# Substitutions in a minibinder against ribose 5-phosphate isomerase B

Our target is ribose 5-phosphate isomerase B from the Cyanobacteriota/Melainabacteria group.

Target sequence: MQAFVIGSDHAGFDLKQHLVAYLQGQGITVEDVGCHSPERCDYPDSSAQVAQAMRDRNIAHGILCCGSGIGVAMGANRHPWVRAVTANDVFTAKMSRLHNDANVLCMGQRFIAPAMAEEILTVFMNTAFEGGRHQGRVDKLTELSSPTTTGNPH

Starting minibinder sequence: SDEEEAEFYSEQFKAMFEEYVERGASLEEIIRKYEKYLEYFKSKGGEYPEGVEIAELRLRALREIEEQ

Backbone model:
Amino acid sequence: MQAFVIGSDHAGFDLKQHLVAYLQGQGITVEDVGCHSPERCDYPDSSAQVAQAMRDRNIAHGILCCGSGIGVAMGANRHPWVRAVTANDVFTAKMSRLHNDANVLCMGQRFIAPAMAEEILTVFMNTAFEGGRHQGRVDKLTELSSPTTTGNPH
Amino acid sequence: SDEEEAEFYSEQFKAMFEEYVERGASLEEIIRKYEKYLEYFKSKGGEYPEGVEIAELRLRALREIEEQ
């Protein structure tokens, strides 16, 4: 993974700042879409900003930080091109890549020490999607967002 | 109860850490990392009580695996 869009709400701001510095120290391009201060900003807005920037800037992967990592994942997953995972450990991050082709990593500042977040992010970055039988399930997930879905239309 | 909740979370973390060890991770190195994570949260002066609680439950699970 060569570039990321990163965002946070106010509760995840410090963790986001840590991860920006971590990625920059490795020579990885990171597009920080905010919050840009510890002042109040809400997780649905931050999720939308990351998802929009990923599409608009053609950046395949994102990172979202909040207090728990849960709300940002819910908000990001409103966007059909996003497969967000809340990963509070390296195993969850790895499995989300191997089996689910997750493209947005969500972490909680209240639960994840900065050094742990570095490990989680490194595993997420370095784990390839397995494809094979998992591709069909990911395609079904994408199809749920399609206007041509044969289920209950919106 | 608090004790029933702690036991439940410890069993969930134990299953996860057993998977790590089965995949070749060093149990000793994992324990050392999680001790450092606990120290980090404790150094925050009570600002992140959830981080302390989770780190303690993870270490409990790791030490139970070590005792096998």
């Amino acid at each position: 993974m060569q570039a990321f869009v990163i965002g946070s709400d106010h509760a995840g701001f410090d963790l986001k700042q840590h991860l920006v510095a971590y990625l920059q120290g490795q020579g990885i391009t990171v597009e920080d879409v905010g919050c840009h201060s510890p002042e109040r900003c809400d997780y649905p807005d931050s999720s939308a900003q990351v998802a929009q920037a990923m599409r608009d800037r053609n950046i395949a992967h994102g990172i979202l930080c909040c207090g728990s990592g849960i709300g940002v994942a819910m908000g990001a997953n409103r966007h059909p091109w996003v497969r967000a995972v809340t990963a509070n450990d390296v195993f969850t991050a790895k499995m989300s890549r191997l089996h689910n082709d997750a493209n947005v990593l969500c972490m909680g500042q209240r639960f994840i020490a900065p050094a742990m977040a570095e490990e989680i992010l490194t595993v997420f970055m370095n784990t390839a999607f397995e494809g094979g039988r998992h591709q069909g399930r990911v395609d079904k997930l994408t199809e749920l967002s399609s206007p041509t879905t044969t289920g209950n239309p919106h | 109860s608090d004790e029933e909740e702690a036991e439940f979370y410890s069993e969930q973390f134990k299953a996860m850490f057993e998977e790590y060890v089965e995949r070749g991770a060093s149990l000793e190195e994992i324990i050392r990392k999680y001790e450092k994570y606990l120290e980090y949260f404790k150094s925050k002066g009570g600002e992140y009580p959830e981080g302390v609680e989770i780190a303690e439950l993870r270490l409990r699970a790791l030490r139970e695996i070590e005792e096998q």

Every structure and outcome here is computed rather than measured, with each design judged at its predicted interface.

## Trial 1: I54→V/R58→L

We expect I54→V/R58→L to weaken the complex. In the binder's third helix, I54 rests against the target's F111, and R58 hydrogen-bonds to the target backbone at N88. Valine has less reach, and leucine's side chain cannot make that bond. Either loss could matter, though the variant cannot be placed reliably on the target. The starting design remains our best so far, the incumbent.

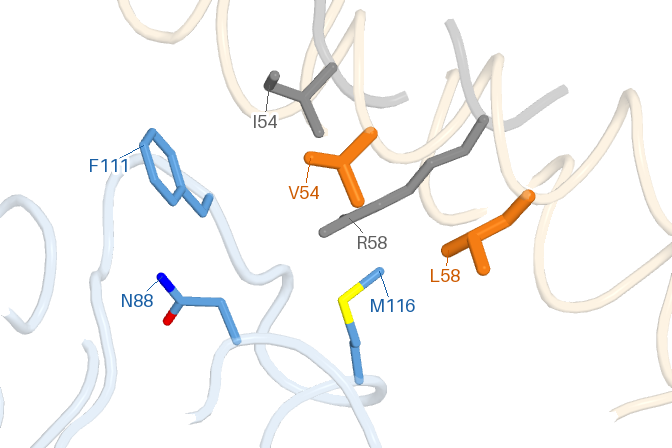
I54→V/R58→L near target N88, F111 and M116, with old side chains gray, new ones orange and target residues blue. Dashes in these pictures mark polar contacts in a single prediction; the discussion ignores those that don't recur across predictions.

## Trial 2: K33→A/Y48→H

The prediction for K33→A/Y48→H is reduced affinity. On the binder's second helix, K33 forms a salt bridge with target E119, while Y48, in a loop, hydrogen-bonds to target Q109 and leans on R110. Alanine removes the charge, and histidine may be too short to replace tyrosine. With the variant's position uncertain, these explanations are tentative.

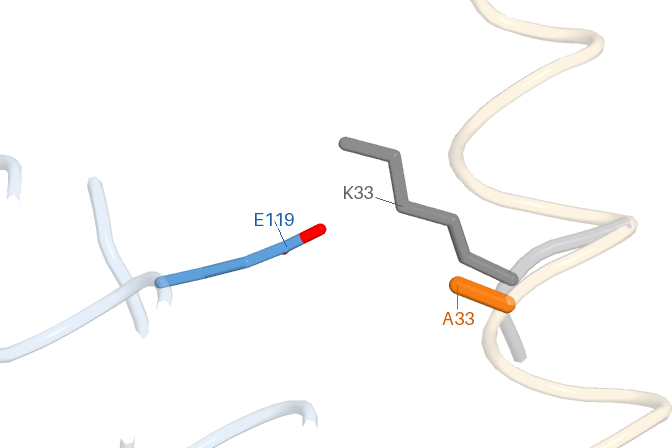
K33→A beside target E119, with the variant laid onto the earlier design's pose.

## Trial 3: E19→D/E50→V

For this binder, E19→D/E50→V is predicted to hinder binding. E19, in the first helix, lies against target F91. E50, in the third, pairs with target R110 and touches F111. No dependable arrangement emerges, but aspartate offers the aromatic ring less carbon surface, and valine cannot form a salt bridge.

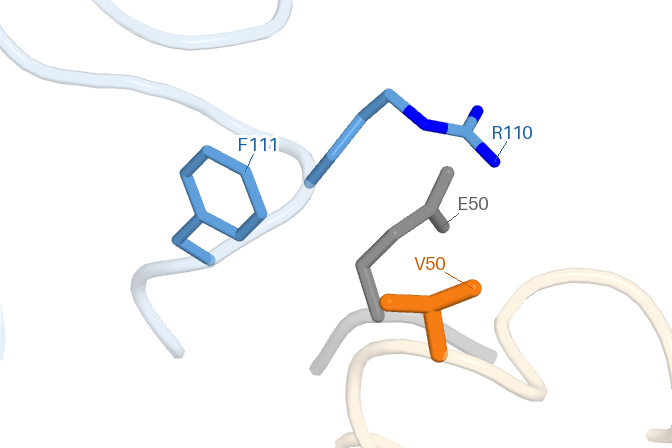
E50→V near target R110 and F111, with the variant laid onto the earlier design's pose.

## Trial 4: Y20→F/Y37→S

Y20→F/Y37→S is expected to leave the complex about as strong as before. Without its hydroxyl, binder residue 20 loses hydrogen bonds to target D89 and the F91 backbone, keeping only its packing against F91. In the second helix, S37 gives up tyrosine's bond to target E119 and most of its contact with A113, A115 and M116. Binder E19 also leaves F91. The contacts don't explain why these losses cost so little. We keep the incumbent.

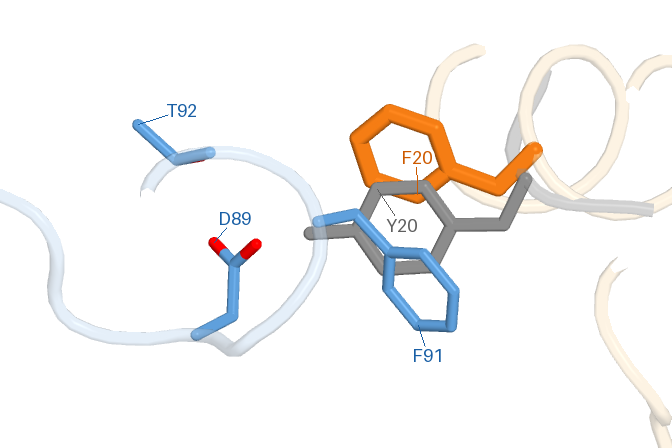
Y20→F near target D89, F91 and T92, with the old binder laid onto the new pose.

## Trial 5: E19→V/A25→K

E19→V/A25→K is computed to be strongly affinity-enhancing. Where glutamate meets only the target's F91, valine nestles against V90, F91 and V123, a nonpolar patch that plausibly prefers an uncharged partner. K25, in a binder loop, makes no lasting contact, so valine looks the likelier cause, though we haven't isolated it.

The neighbours adjust too. Binder A15 reaches target F91, binder E22 forms a salt bridge with target K94, and binder R23 meets target V123, while binder Y20 lets go of F91. This is our new incumbent.

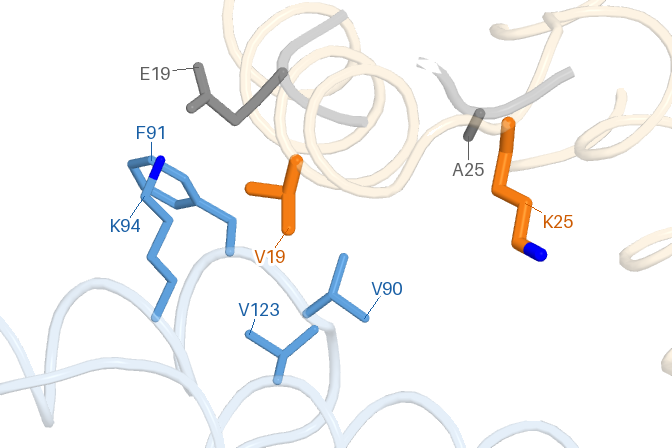
E19→V/A25→K with target V90, F91, K94 and V123, the old binder laid onto the new pose.

## Trial 6: E22→S/Y48→H

In the prediction, E22→S/Y48→H greatly hinders binding. Serine cannot keep the new salt bridge to target K94, and histidine again replaces the tyrosine that holds target Q109 and R110. Disturbing separate parts of the interface together may be the trouble, but we have no trustworthy placement to check.

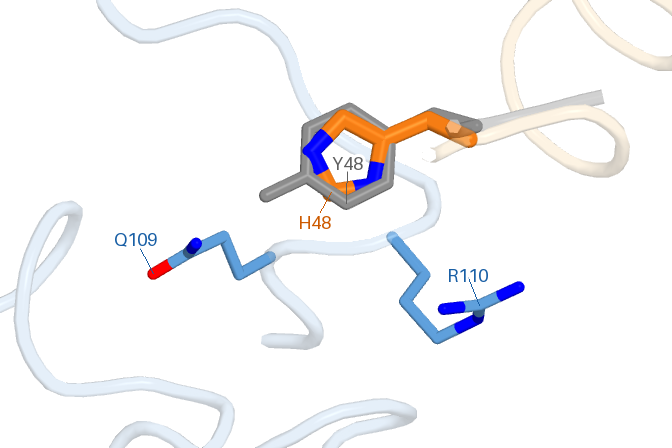
Y48→H beside target Q109 and R110.

## Trial 7: Y34→F/Y40→W

We expect a much weaker complex from Y34→F/Y40→W. Both sit in the binder's second helix, where Y34 only grazes target M116 and Y40 lies against target A113 and P114. Tryptophan might be too bulky there, or the hydroxyl of Y34 might matter within the binder. The variant's position is too uncertain to tell.

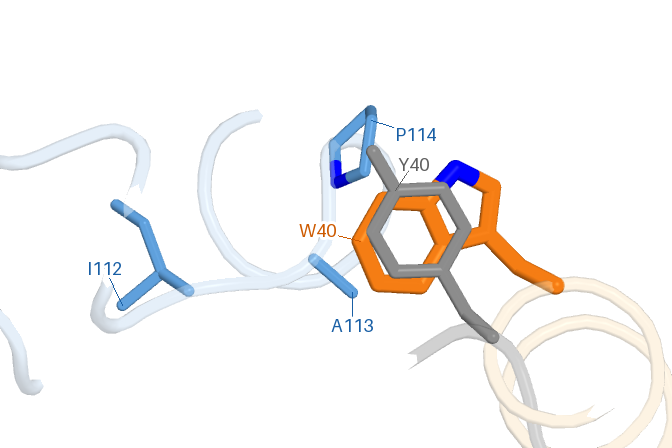
Y40→W near target I112, A113 and P114.

## Trial 8: Y34→F/G51→R

The prediction for Y34→F/G51→R is sharply reduced affinity. G51, in the binder's third helix, makes a backbone-to-backbone hydrogen bond with target R110. So close an approach may leave no room for arginine, which also brings a like charge. However, the new contacts are unresolved, and Y34→F, shared with the previous trial, could contribute.

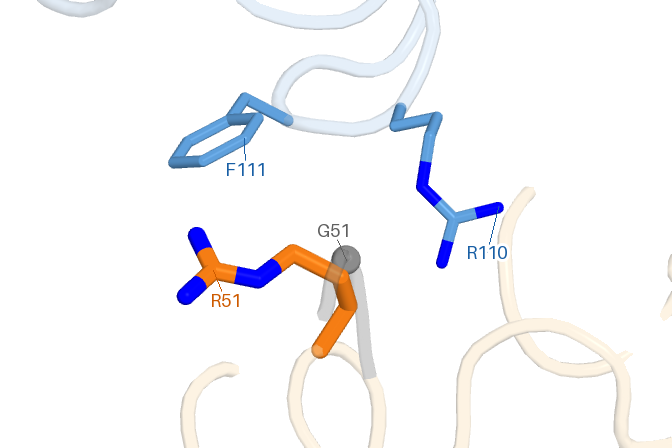
G51→R beside target R110 and F111.

## Trial 9: F41→P/E47→K

For this binder, F41→P/E47→K hinders predicted binding. F41 covers target F111, I112 and A113, and the backbone of binder loop residue E47 bonds to target R110. Neither replacement holds a stable contact. Binder Y37 and Y40 also lose packing, as we might expect if proline distorts the second helix. Binder K25 gains a salt bridge to target E119, but binder E29 brings a like charge near that same residue.

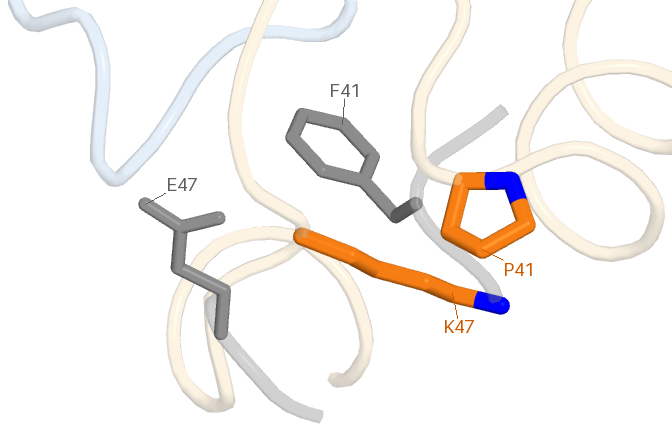
F41→P/E47→K, with the old binder laid onto the new pose and no target residue close enough to draw.

## Trial 10: E22→L/Y37→M

E22→L/Y37→M is expected to weaken the complex. Leucine merely brushes target K94, where glutamate makes a salt bridge. Methionine keeps target A113 but loses A115 and M116. Since the variant in trial 4 tolerates losing Y37, the missing charge pair is the more plausible cause.

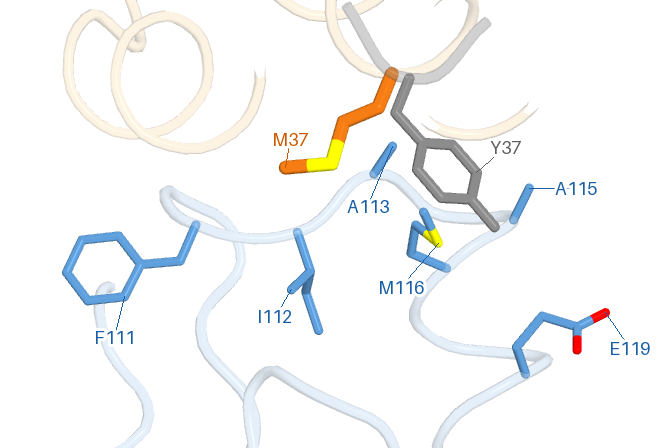
Y37→M among target residues including A113, A115, M116 and E119.

## Trial 11: E22→I/E47→R

E22→I/E47→R is modelled as affinity-reducing. Arginine preserves the backbone hydrogen bond to target R110, but isoleucine loses touch with target K94, and binder V19 slips off target V123. Each replacement of E22 so far accompanies a setback, which suggests its salt bridge matters, although another substitution always comes along.

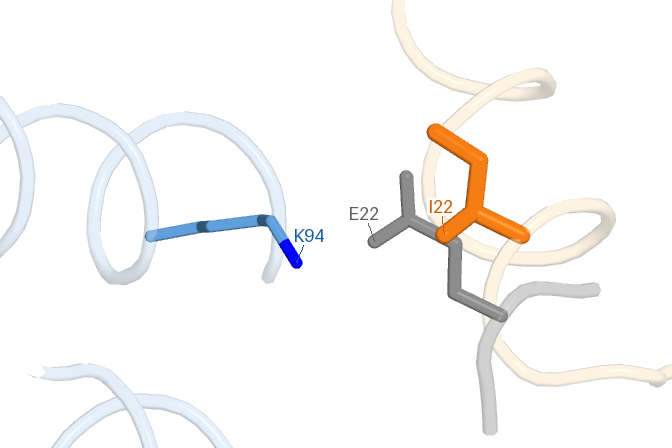
E22→I beside target K94.

## Trial 12: A15→P/E47→K

For this binder, A15→P/E47→K is predicted to help binding. In the first helix, proline sits against target F91 just as alanine does, perhaps offering the ring more nonpolar surface. K47 loses the backbone bond to target R110 and only skims that residue. The contacts don't clearly explain the gain. Both substitutions enter the incumbent.

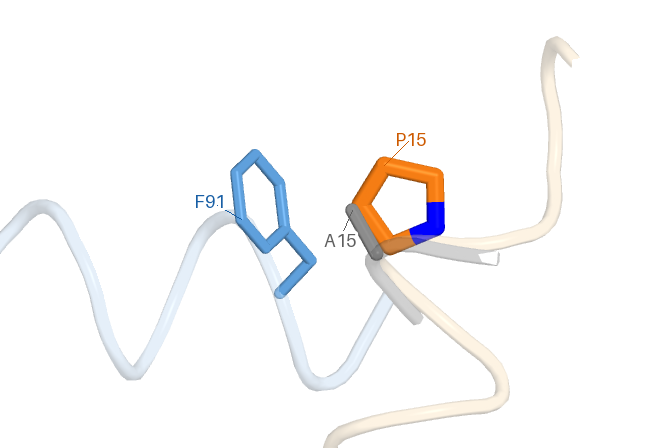
A15→P beside target F91.

## Trial 13: K33→L/Y37→S

We expect K33→L/Y37→S to strengthen the complex. Leucine trades lysine's salt bridge with target E119 for packing across A115, M116 and E119, while serine largely withdraws from target A113 and M116. Binder Y20 leaves E119, and binder K25 now pairs with it.

One reading is that leucine covers the nonpolar face of this target helix while K25 takes over the charge pairing. That would fit trial 2, where alanine offers little surface and there is no K25. We carry both substitutions forward.

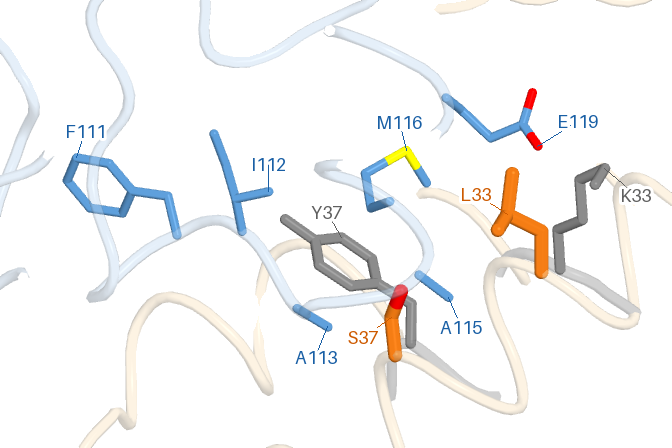
K33→L/Y37→S among target residues including A113, A115, M116 and E119.

## Trial 14: Y34→F/F41→K

The prediction for Y34→F/F41→K is lower affinity. F34 keeps the contact with target M116. K41 hydrogen-bonds to the target backbone at F111 but gives up phenylalanine's packing from R110 through A113. Although binder Y20 and Y40 gain contacts, binder Y48 loses its bond to target Q109, and binder E50 leaves target R110 and F111. That pattern points more toward position 41.

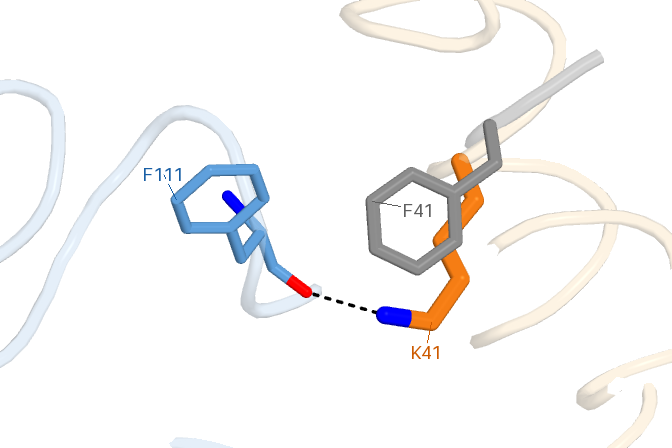
F41→K beside target F111, with the old binder laid onto the new pose.

## Trial 15: P15→I/L33→P

P15→I/L33→P severely hinders modelled binding. Isoleucine still meets target F91, but P33 retains only target E119, abandoning A115 and M116, and may disrupt the second helix. Binder V19 loses target F91, and binder K25 its packing against E119. New contacts from binder M16, K36 and R58 apparently don't compensate.

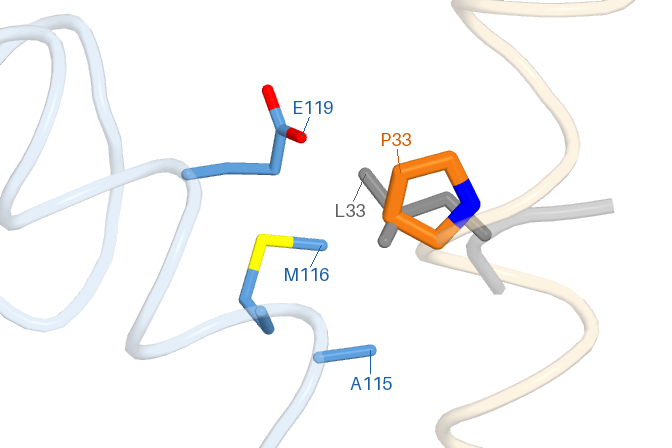
L33→P near target A115, M116 and E119.

## Trial 16: Y34→A/Y48→D

Y34→A/Y48→D is expected to weaken the complex. Alanine no longer reaches target M116. Aspartate stays against target R110 but loses the hydrogen bond to Q109, and forms no salt bridge despite its charge. Binder R58 regains its bond to the target backbone at N88, seemingly too little to offset removing the aromatic rings.

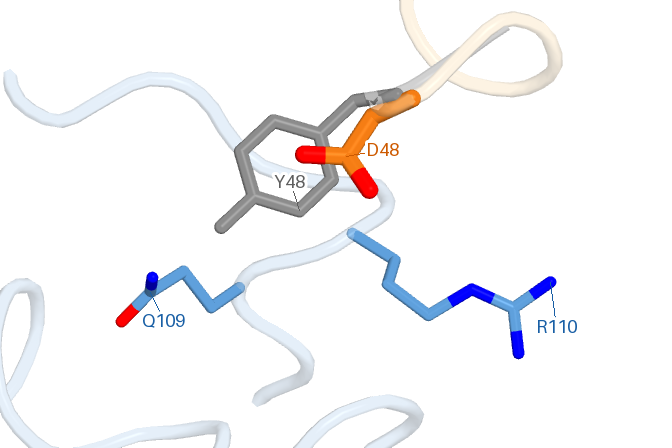
Y48→D beside target Q109 and R110.

## Trial 17: V19→Y/F41→Y

V19→Y/F41→Y is computed to be strongly affinity-reducing. Y19 keeps valine's partners and adds target K94. Y41 keeps phenylalanine's and adds hydrogen bonds to the target backbone at Q109, I112 and A113. Those contacts don't explain the drop. Elsewhere, though, binder P15 loses target F91 and binder L33 loses target A115, so the larger side chains may be pushing their neighbours away.

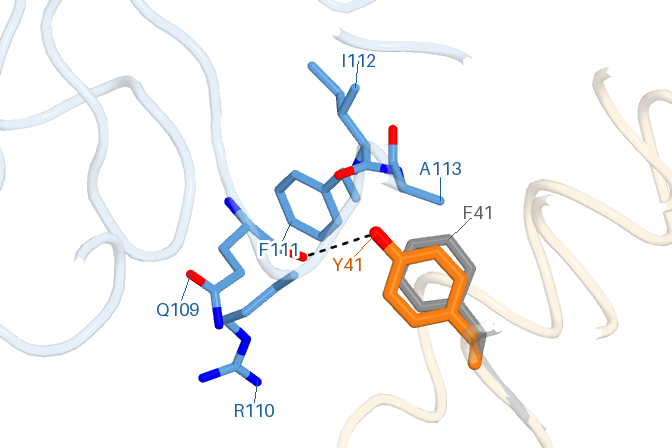
F41→Y along target Q109, R110, F111, I112 and A113.

## The final design and what this target wants

The best design overall is the incumbent from trial 13. It carries A15→P/E19→V/A25→K/K33→L/Y37→S/E47→K, has a confidently modelled interface, and is predicted to bind far better than the start.

Final sequence: SDEEEAEFYSEQFKPMFEVYVERGKSLEEIIRLYEKSLEYFKSKGGKYPEGVEIAELRLRALREIEEQ

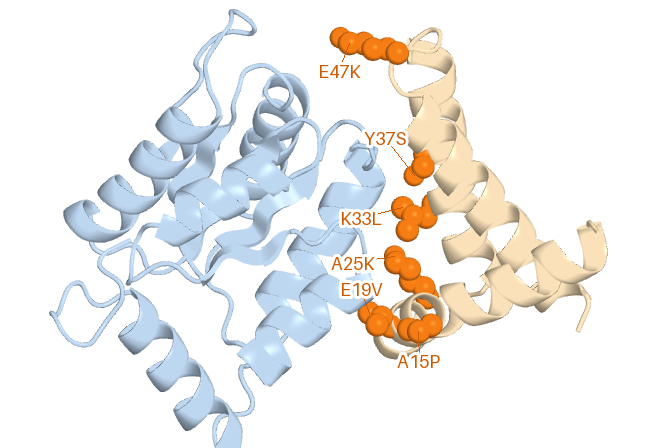
The whole final complex, with the target pale blue, the binder pale orange and side chains that differ from the start as orange spheres.

Because substitutions come in pairs, preferences at single positions are inferences. On the target's V90, F91 and V123, the predictions favor compact nonpolar side chains, here binder V19 and P15. Over the target's A115 and M116 they favor binder L33, with Y34 alongside, while binder position 37 can be small. Around these patches they favor complementary charges: binder E22 for target K94, and binder K25 and R23 for target E119.

Along the target's Q109 to P114, the predictions favor keeping what the binder starts with. That means aromatic packing from Y40 and F41, a hydrogen-bonding tyrosine at 48, an acid at 50 facing target R110, glycine at 51 for a close backbone approach, and isoleucine at 54 against target F111.

They disfavor designs that remove the acid at binder position 22 or 50, shorten Y48, put proline at 33 or 41, or add bulk at 19, 40 or 51. Extra hydrogen bonds are no guarantee of improvement: the favored designs combine snug nonpolar packing with matched charges nearby.